How does a small protein grip a β-strand that offers mostly backbone, polar side chains and only a little hydrophobic surface? Water already satisfies the polar groups, so a binder has to replace the hydrogen bonds it displaces. That is the problem a DUF3888 domain-containing protein from Thermoactinomycetaceae poses for this 66-residue minibinder. All structures and outcomes here are computed predictions, and real binding may differ.

Target: MKHKFILYILCCLMLFTTTGFSHPSQIPNQEYLHERALIGTLSPSIYNAIAGYYGSTKLFDSEKMISVEQSPAGSNIYIVKVQVTTFEGPQNPPYGIETVTLRVGFQGITVINFQHRDKA

Starting binder: QAKLMKTPKGFQYTVEPFPKENGSTIYNILFYDDDGKEISRSRSFEKLTDEEIEEEHKEALEEANQ

The predicted pose of the binder on its target:
Amino acid sequence: MKHKFILYILCCLMLFTTTGFSHPSQIPNQEYLHERALIGTLSPSIYNAIAGYYGSTKLFDSEKMISVEQSPAGSNIYIVKVQVTTFEGPQNPPYGIETVTLRVGFQGITVINFQHRDKA
Amino acid sequence: QAKLMKTPKGFQYTVEPFPKENGSTIYNILFYDDDGKEISRSRSFEKLTDEEIEEEHKEALEEANQ
């Protein structure tokens, strides 16, 4: 029944099309949704890794999936890398680029590496 | 304790082990550019191989040059 709502959105978009109809994707692709959902499930582990590194809570955004690989090959164990940007207050400097490496499998989610650099 | 080391391709880094009371070890790794400037640091809960260190170093250098 999601299609009726999409139809109303399309009708509204037709009314505003004189200026540049270049691009609204109304439905994100499944690969993007799977990636965002995976990052969402990893977020508590990412949050805890950041807090452990800094010794206190930090805010972050701009989550980006860097890689997902089996290790060992053919196993149900995955090594996942996610990169985020950390900041102070309402997105104030100093900014950090944090790459979190997680082992994901039947044993759960374990942070195995945390890499930090300052953003220029 | 933290000794300056080089990857096989000459990238400079230090590794400092930090043993915990439960018997595990945390490894603190600092990565440097050719001028000795720290460009990245890593906290690893498993010992990294030389290849893993070199890969992290290369990624850090590439991002620093963007």

The binder's fourth strand and the following loop, Ser40 to Glu46, run along target residues Ile112 to His116, with binder Arg41, Arg43 and Phe45 pairing backbone to backbone. The binder's helix adds contacts through Glu56, Glu59 and Glu63. Each variant is made from the current lead, the best design so far, and compared with it.

With p.Ser44Met/p.Glu46Val, the modelled interface deteriorates sharply. The binder gives up a hydroxyl that bonds to the backbone of target Ile112 and a carboxylate that pairs with target Arg103. Neither hydrophobic replacement can do those jobs, which may be why no reliable complex emerges.

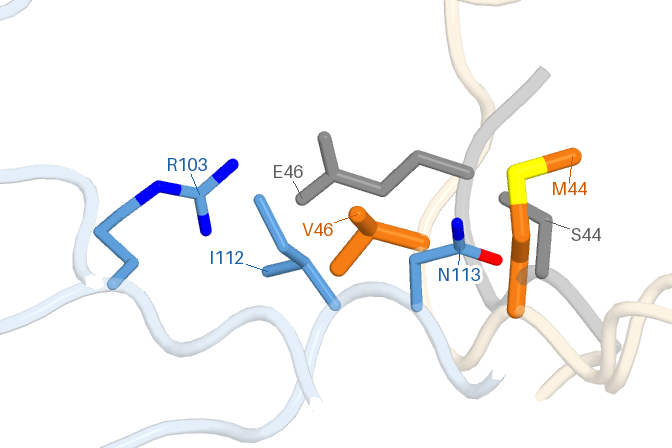
Mutations p.Ser44Met/p.Glu46Val near target Arg103, Ile112 and Asn113, with old side chains gray, new ones orange and target residues blue. Dashes in these pictures mark polar contacts in a single prediction; the discussion ignores those that don't recur across predictions.

The variant p.Ser40Gly/p.Ser44Thr/p.Glu46Lys ranks far lower, and its placement is uncertain. Glycine lacks the hydroxyl that reaches target Gln115 and the His116 backbone, while lysine would face Arg103 with a like charge. Either could mask the effect of the milder threonine substitution.

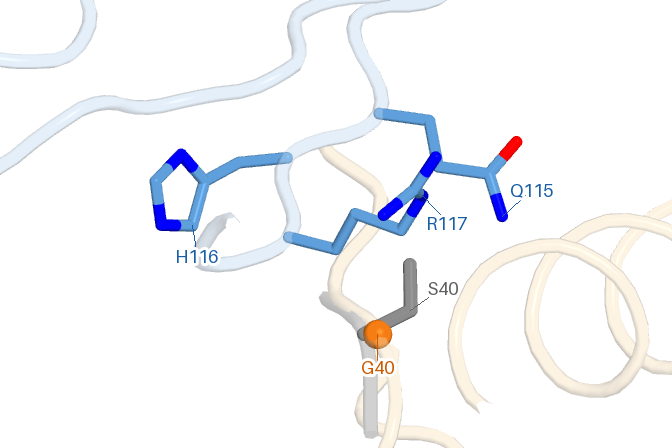
Mutation p.Ser40Gly, overlaid on the earlier pose, with target Gln115, His116 and Arg117.

Combining p.Lys6Ser/p.Arg41Ala/p.Phe45Asp sends the design far down the ranking. Binder Lys6 has no steady contact, but Arg41 lies against target Tyr53 and His116, and Phe45 covers target Val111 and Ile112. Trimming one and charging the other plausibly explains the lack of a dependable pose.

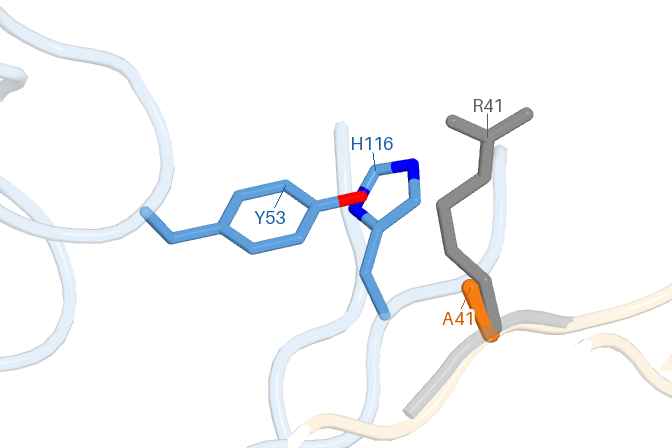
Mutation p.Arg41Ala, overlaid on the earlier pose, with target Tyr53 and His116.

For p.Ser42Phe/p.Phe45Ile/p.Glu46Val, the deterioration is large and the docking unresolved. Phenylalanine cannot reproduce the hydrogen bond from binder Ser42 to target Asn113, and the loop loses both its aromatic ring and its charge partner for target Arg103. Added hydrophobicity does not appear to compensate.

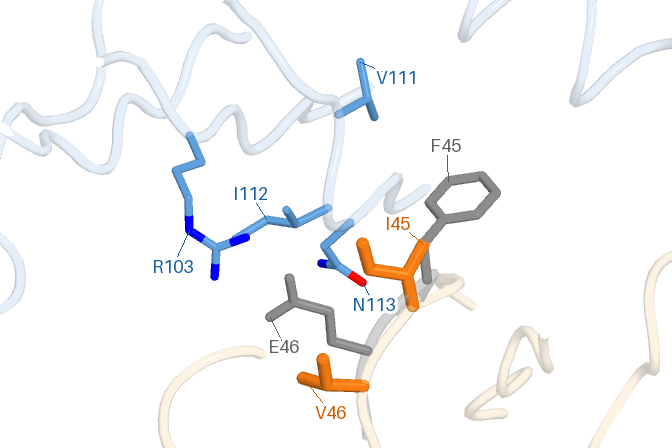
Mutations p.Phe45Ile/p.Glu46Val, overlaid on the earlier pose, with target Arg103, Val111, Ile112 and Asn113.

With p.Lys20Gln/p.Glu56Gln, the modelled interface improves, and this becomes the current lead. Binder position 20 has no steady contact in either form. On the helix, Gln56 bonds to target Asn113 and rests against Gln115, just as glutamate does. A neutral amide may be cheaper to bury beside these uncharged partners, but the contacts do not explain the gain, and neither mutation is tested alone.

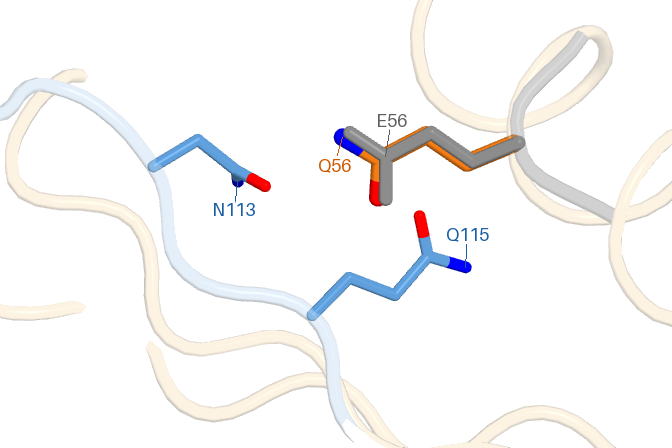
Mutation p.Glu56Gln beside target Asn113 and Gln115.

The pair p.Phe45Asp/p.Glu46Lys ranks far below the current lead. No trustworthy arrangement is predicted, and both mutations look mismatched: aspartate brings charge to the target's hydrophobic Val111 and Ile112, and lysine would turn attraction to target Arg103 into repulsion.

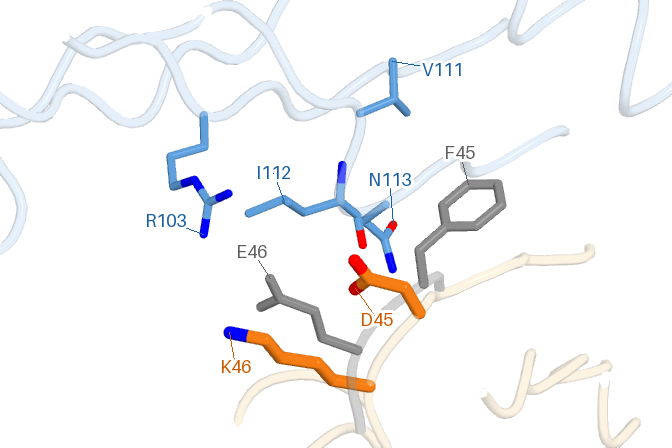
Mutations p.Phe45Asp/p.Glu46Lys with target Arg103, Val111, Ile112 and Asn113.

The variant p.Lys3Pro/p.Met5Gln/p.Glu63Trp ranks higher and is carried forward. Binder Trp63 trades a salt bridge with target Arg117 for packing against Gln115 and Arg117, while binder Ser42 stops leaning on Gln115. The broad indole may suit those flat side-chain groups, though positions 3 and 5, which lack steady target contacts, could contribute through the fold.

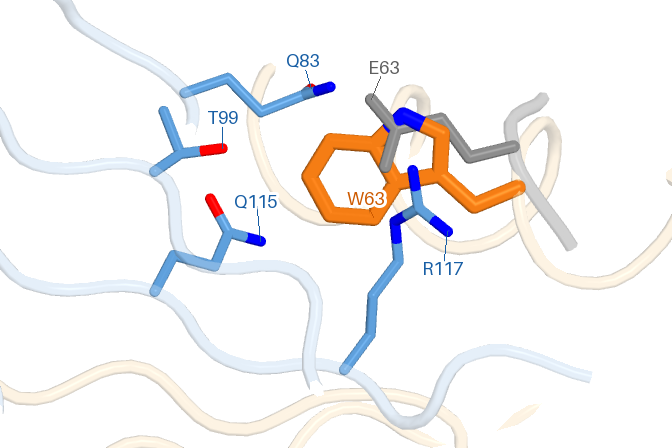
Mutation p.Glu63Trp among target Gln83, Thr99, Gln115 and Arg117.

Under p.Ser24Glu/p.Gln56Glu/p.Trp63Glu, the modelled interface deteriorates. Binder Glu63 regains the salt bridge to target Arg117 and bonds to Gln83, but positions 56 and 63 both lose their packing against target Gln115. Binder Ser42 also loses its bond to target Asn113, and position 24 stays out of steady contact. The losses seem to outweigh the gains.

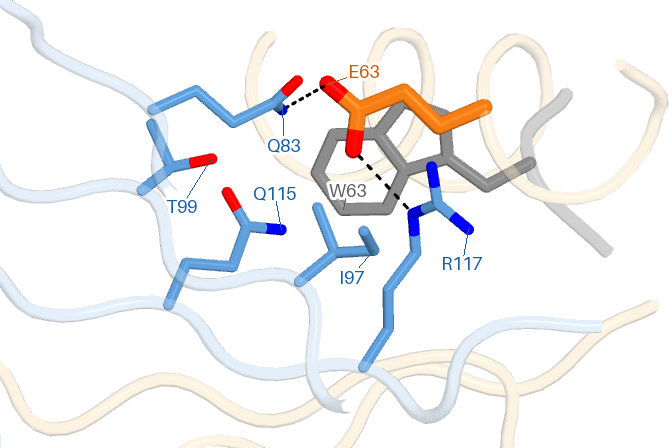
Mutation p.Trp63Glu with target Gln83, Ile97, Thr99, Gln115 and Arg117.

Introducing p.Phe45Leu/p.Leu48Asn/p.Ala60Ser gives a far lower rank and no settled pose. Binder Leu48 and Ala60 only graze the target, so suspicion falls on the smaller side chain over target Val111 and Ile112. However, the two polar substitutions could also disturb the binder's own packing.

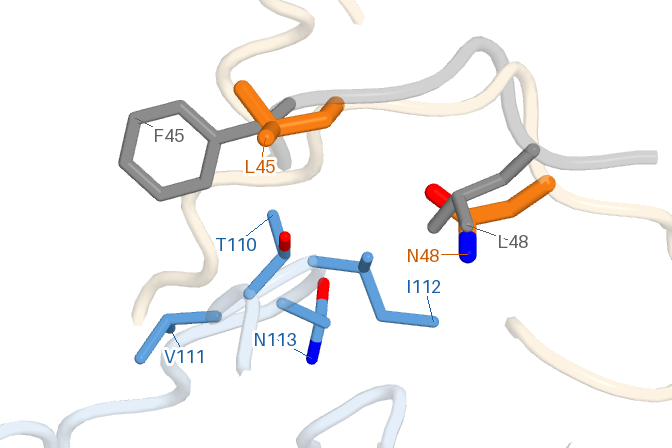
Mutations p.Phe45Leu/p.Leu48Asn beside target Thr110, Val111, Ile112 and Asn113.

After p.Ser44Leu/p.Glu59Asn/p.Ala60Leu, the modelled interface deteriorates badly, leaving the binder's position in doubt. Leucine at 44 has no hydroxyl for the backbone of target Ile112. Both helix positions only brush target Gln115 in the current lead, although extra bulk at 60 might cause crowding.

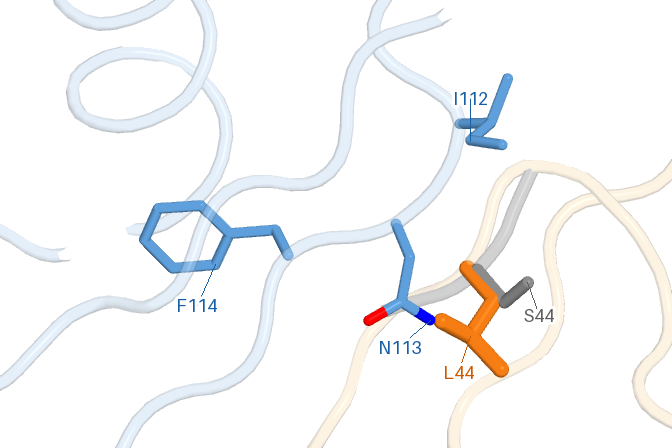
Mutation p.Ser44Leu, overlaid on the earlier pose, with target Ile112, Asn113 and Phe114.

The combination p.Ser40Asp/p.Arg41Lys/p.Gln56Glu ranks much lower and cannot be placed reliably. Unlike serine, aspartate cannot donate a side-chain hydrogen bond, which may matter beside target Gln115 and the His116 backbone. Binder Lys41 preserves the positive charge, while Glu56 puts another acid near target Gln115.

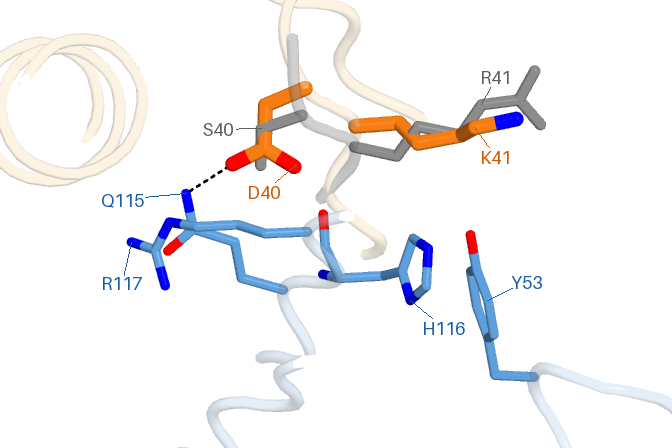
Mutations p.Ser40Asp/p.Arg41Lys near target Tyr53, Gln115, His116 and Arg117.

With p.Arg43His/p.Trp63Asp, the design ranks lower. Binder His43 keeps the backbone pairing with target Phe114 and settles against Tyr53, but lacks arginine's bond to the Gly52 backbone, probably for want of reach. Binder Asp63 forms a salt bridge with target Arg117 and leaves Gln115, against which binder Ser42 packs again. Binder Ser44 also loses its bond to target Ile112.

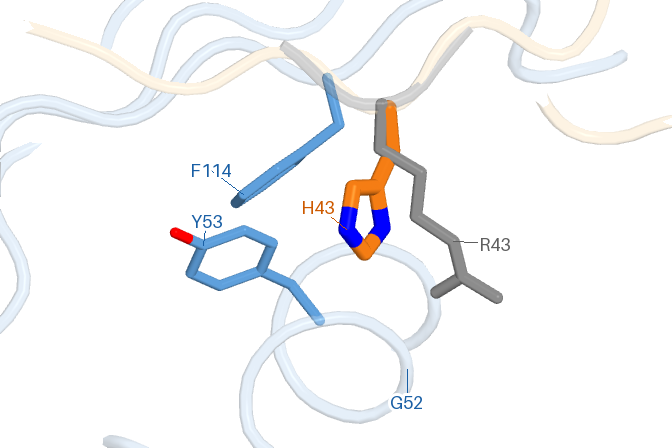
Mutation p.Arg43His with target Gly52, Tyr53 and Phe114.

For p.Ile39Thr/p.Ser44Asp/p.Ala60Leu, the ranking drops steeply and no convincing complex forms. Binder positions 39 and 60 make only glancing contact in the current lead. Aspartate at 44 would replace a hydroxyl with a charge against the backbone of target Ile112, a plausible but unisolated cause.

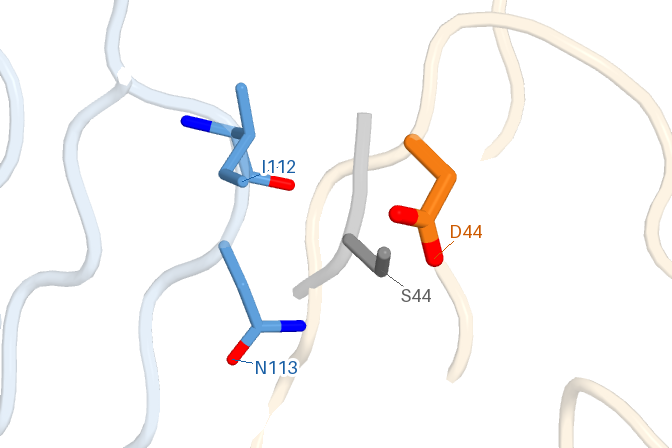
Mutation p.Ser44Asp beside target Ile112 and Asn113.

Pairing p.Phe31Trp/p.Glu46Leu makes the modelled interface deteriorate severely, with no clear docking. Leucine might still touch target Ile112, but it cannot form the salt bridge to Arg103. Binder Phe31 hardly meets the target, though enlarging it could strain the fold.

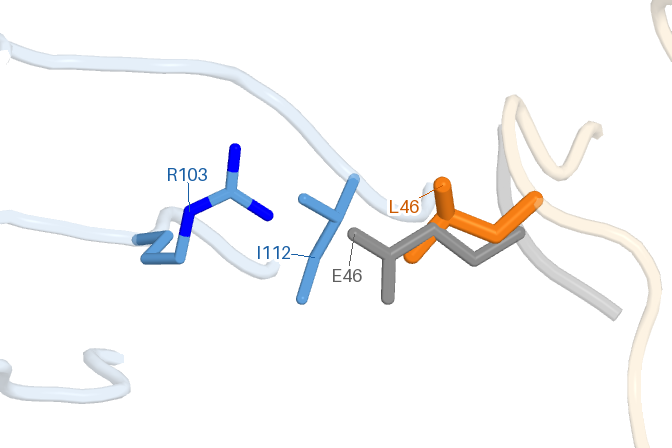
Mutation p.Glu46Leu with target Arg103 and Ile112.

The variant p.Arg41Leu/p.Phe45Met ranks far lower. Both positions keep their backbone hydrogen bonds, and binder Leu41 gains contact with target Tyr53. Yet Met45 covers only target Ile112, leaving Val111, and binder Glu46 no longer rests on Ile112. Strand pairing alone appears insufficient.

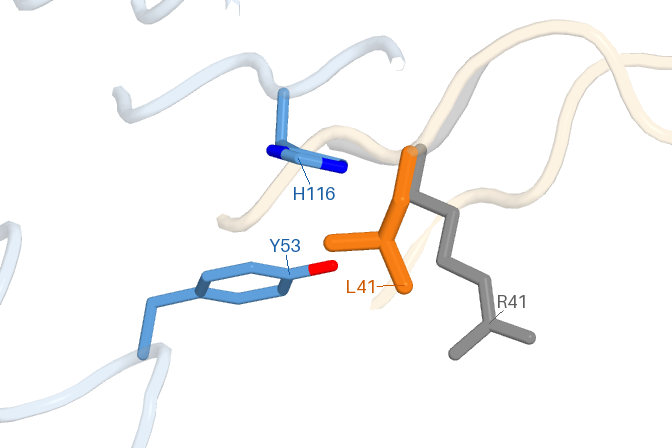
Mutation p.Arg41Leu beside target Tyr53 and His116.

With p.Ile39Asn/p.Gln56His/p.Trp63Ser, the modelled interface deteriorates greatly. Binder His56 engages target Asn113 but lets go of Gln115, and Ser63 swaps tryptophan's packing for hydrogen bonds with target Gln83 and Arg117. Binder Asn39 stays peripheral, and Ser40 loses its bond to target His116. New packing by binder Arg41 and Glu59 does not compensate, perhaps because target Gln115 is less well covered.

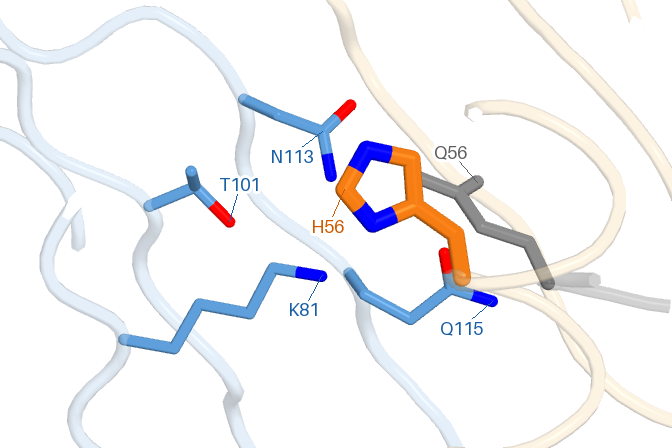
Mutation p.Gln56His among target Lys81, Thr101, Asn113 and Gln115.

The combination p.Gly36Lys/p.Phe45Trp/p.Trp63Glu ranks higher and becomes the current lead. Binder Trp45 keeps phenylalanine's contacts and extends across target Asn113 and Phe114, while Glu63 restores the salt bridge to target Arg117. Binder Lys36 makes no steady contact. Elsewhere, binder Ser42 regains packing against target Gln115, Ser44 bonds to target Asn113, and Glu55 pairs with target Lys81. The larger ring is an attractive explanation, though its effect is not isolated.

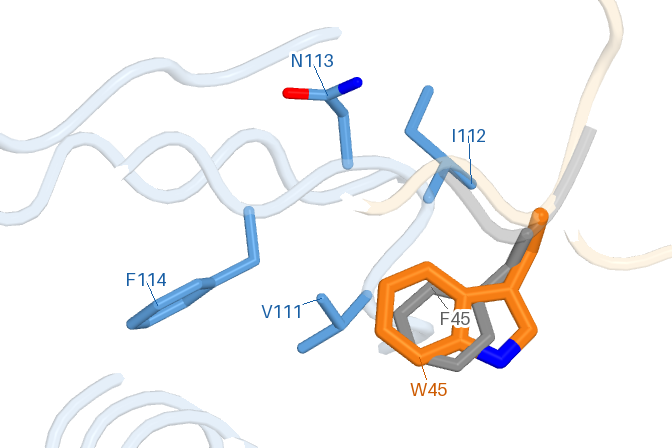
Mutation p.Phe45Trp with target Val111, Ile112, Asn113 and Phe114.

Adding p.Arg43Tyr/p.Glu59Asn/p.Glu63Arg lowers the rank. Binder Tyr43 gains contacts with target Tyr53 and Asn113 but drops the bond to Gly52. On the helix, Asn59 adds hydrogen bonds to target Thr99 and Gln115, while Arg63 loses the salt bridge and scarcely meets target Arg117, as expected of like charges. Those losses may outweigh the new bonds.

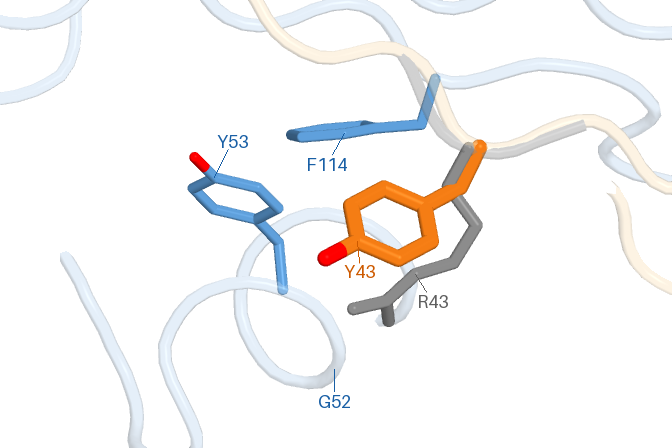
Mutation p.Arg43Tyr beside target Gly52, Tyr53 and Phe114.

The best design overall carries p.Lys3Pro/p.Met5Gln/p.Lys20Gln/p.Gly36Lys/p.Phe45Trp/p.Glu56Gln, with position 63 back at its original glutamate. It ranks far higher than the start, and its interface is predicted with confidence.

Final binder: QAPLQKTPKGFQYTVEPFPQENGSTIYNILFYDDDKKEISRSRSWEKLTDEEIEEQHKEALEEANQ

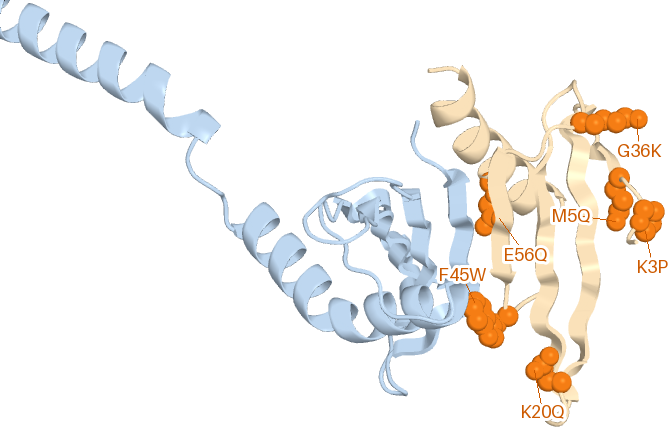
The whole final complex, with the target pale blue, the binder pale orange and side chains that differ from the start as orange spheres.

The predictions favor a binder strand that pairs with the backbone of target Ile112, Phe114 and His116, supported by well-matched side chains. Since every variant combines mutations, the individual preferences are inferences. Serines at binder positions 40, 42 and 44 supply small hydrogen-bonding groups, arginine is retained at 41, and Arg43 reaches the backbone of target Gly52. In the loop, position 45 does best with a large aromatic ring over target Val111 to Phe114, and position 46 with an acid facing target Arg103.

On the helix, the predictions favor a neutral glutamine at 56 beside target Asn113 and Gln115, and either glutamate or tryptophan at 63 against target Arg117. Binder Glu55 and Glu59 add polar contacts with target Lys81 and Gln83, respectively. The changes to avoid, as modelled, are bulky or charged replacements for the strand serines, rings in place of Arg43, a smaller or charged residue at 45, loss of the acid at 46, and positive charges opposite the target's arginines.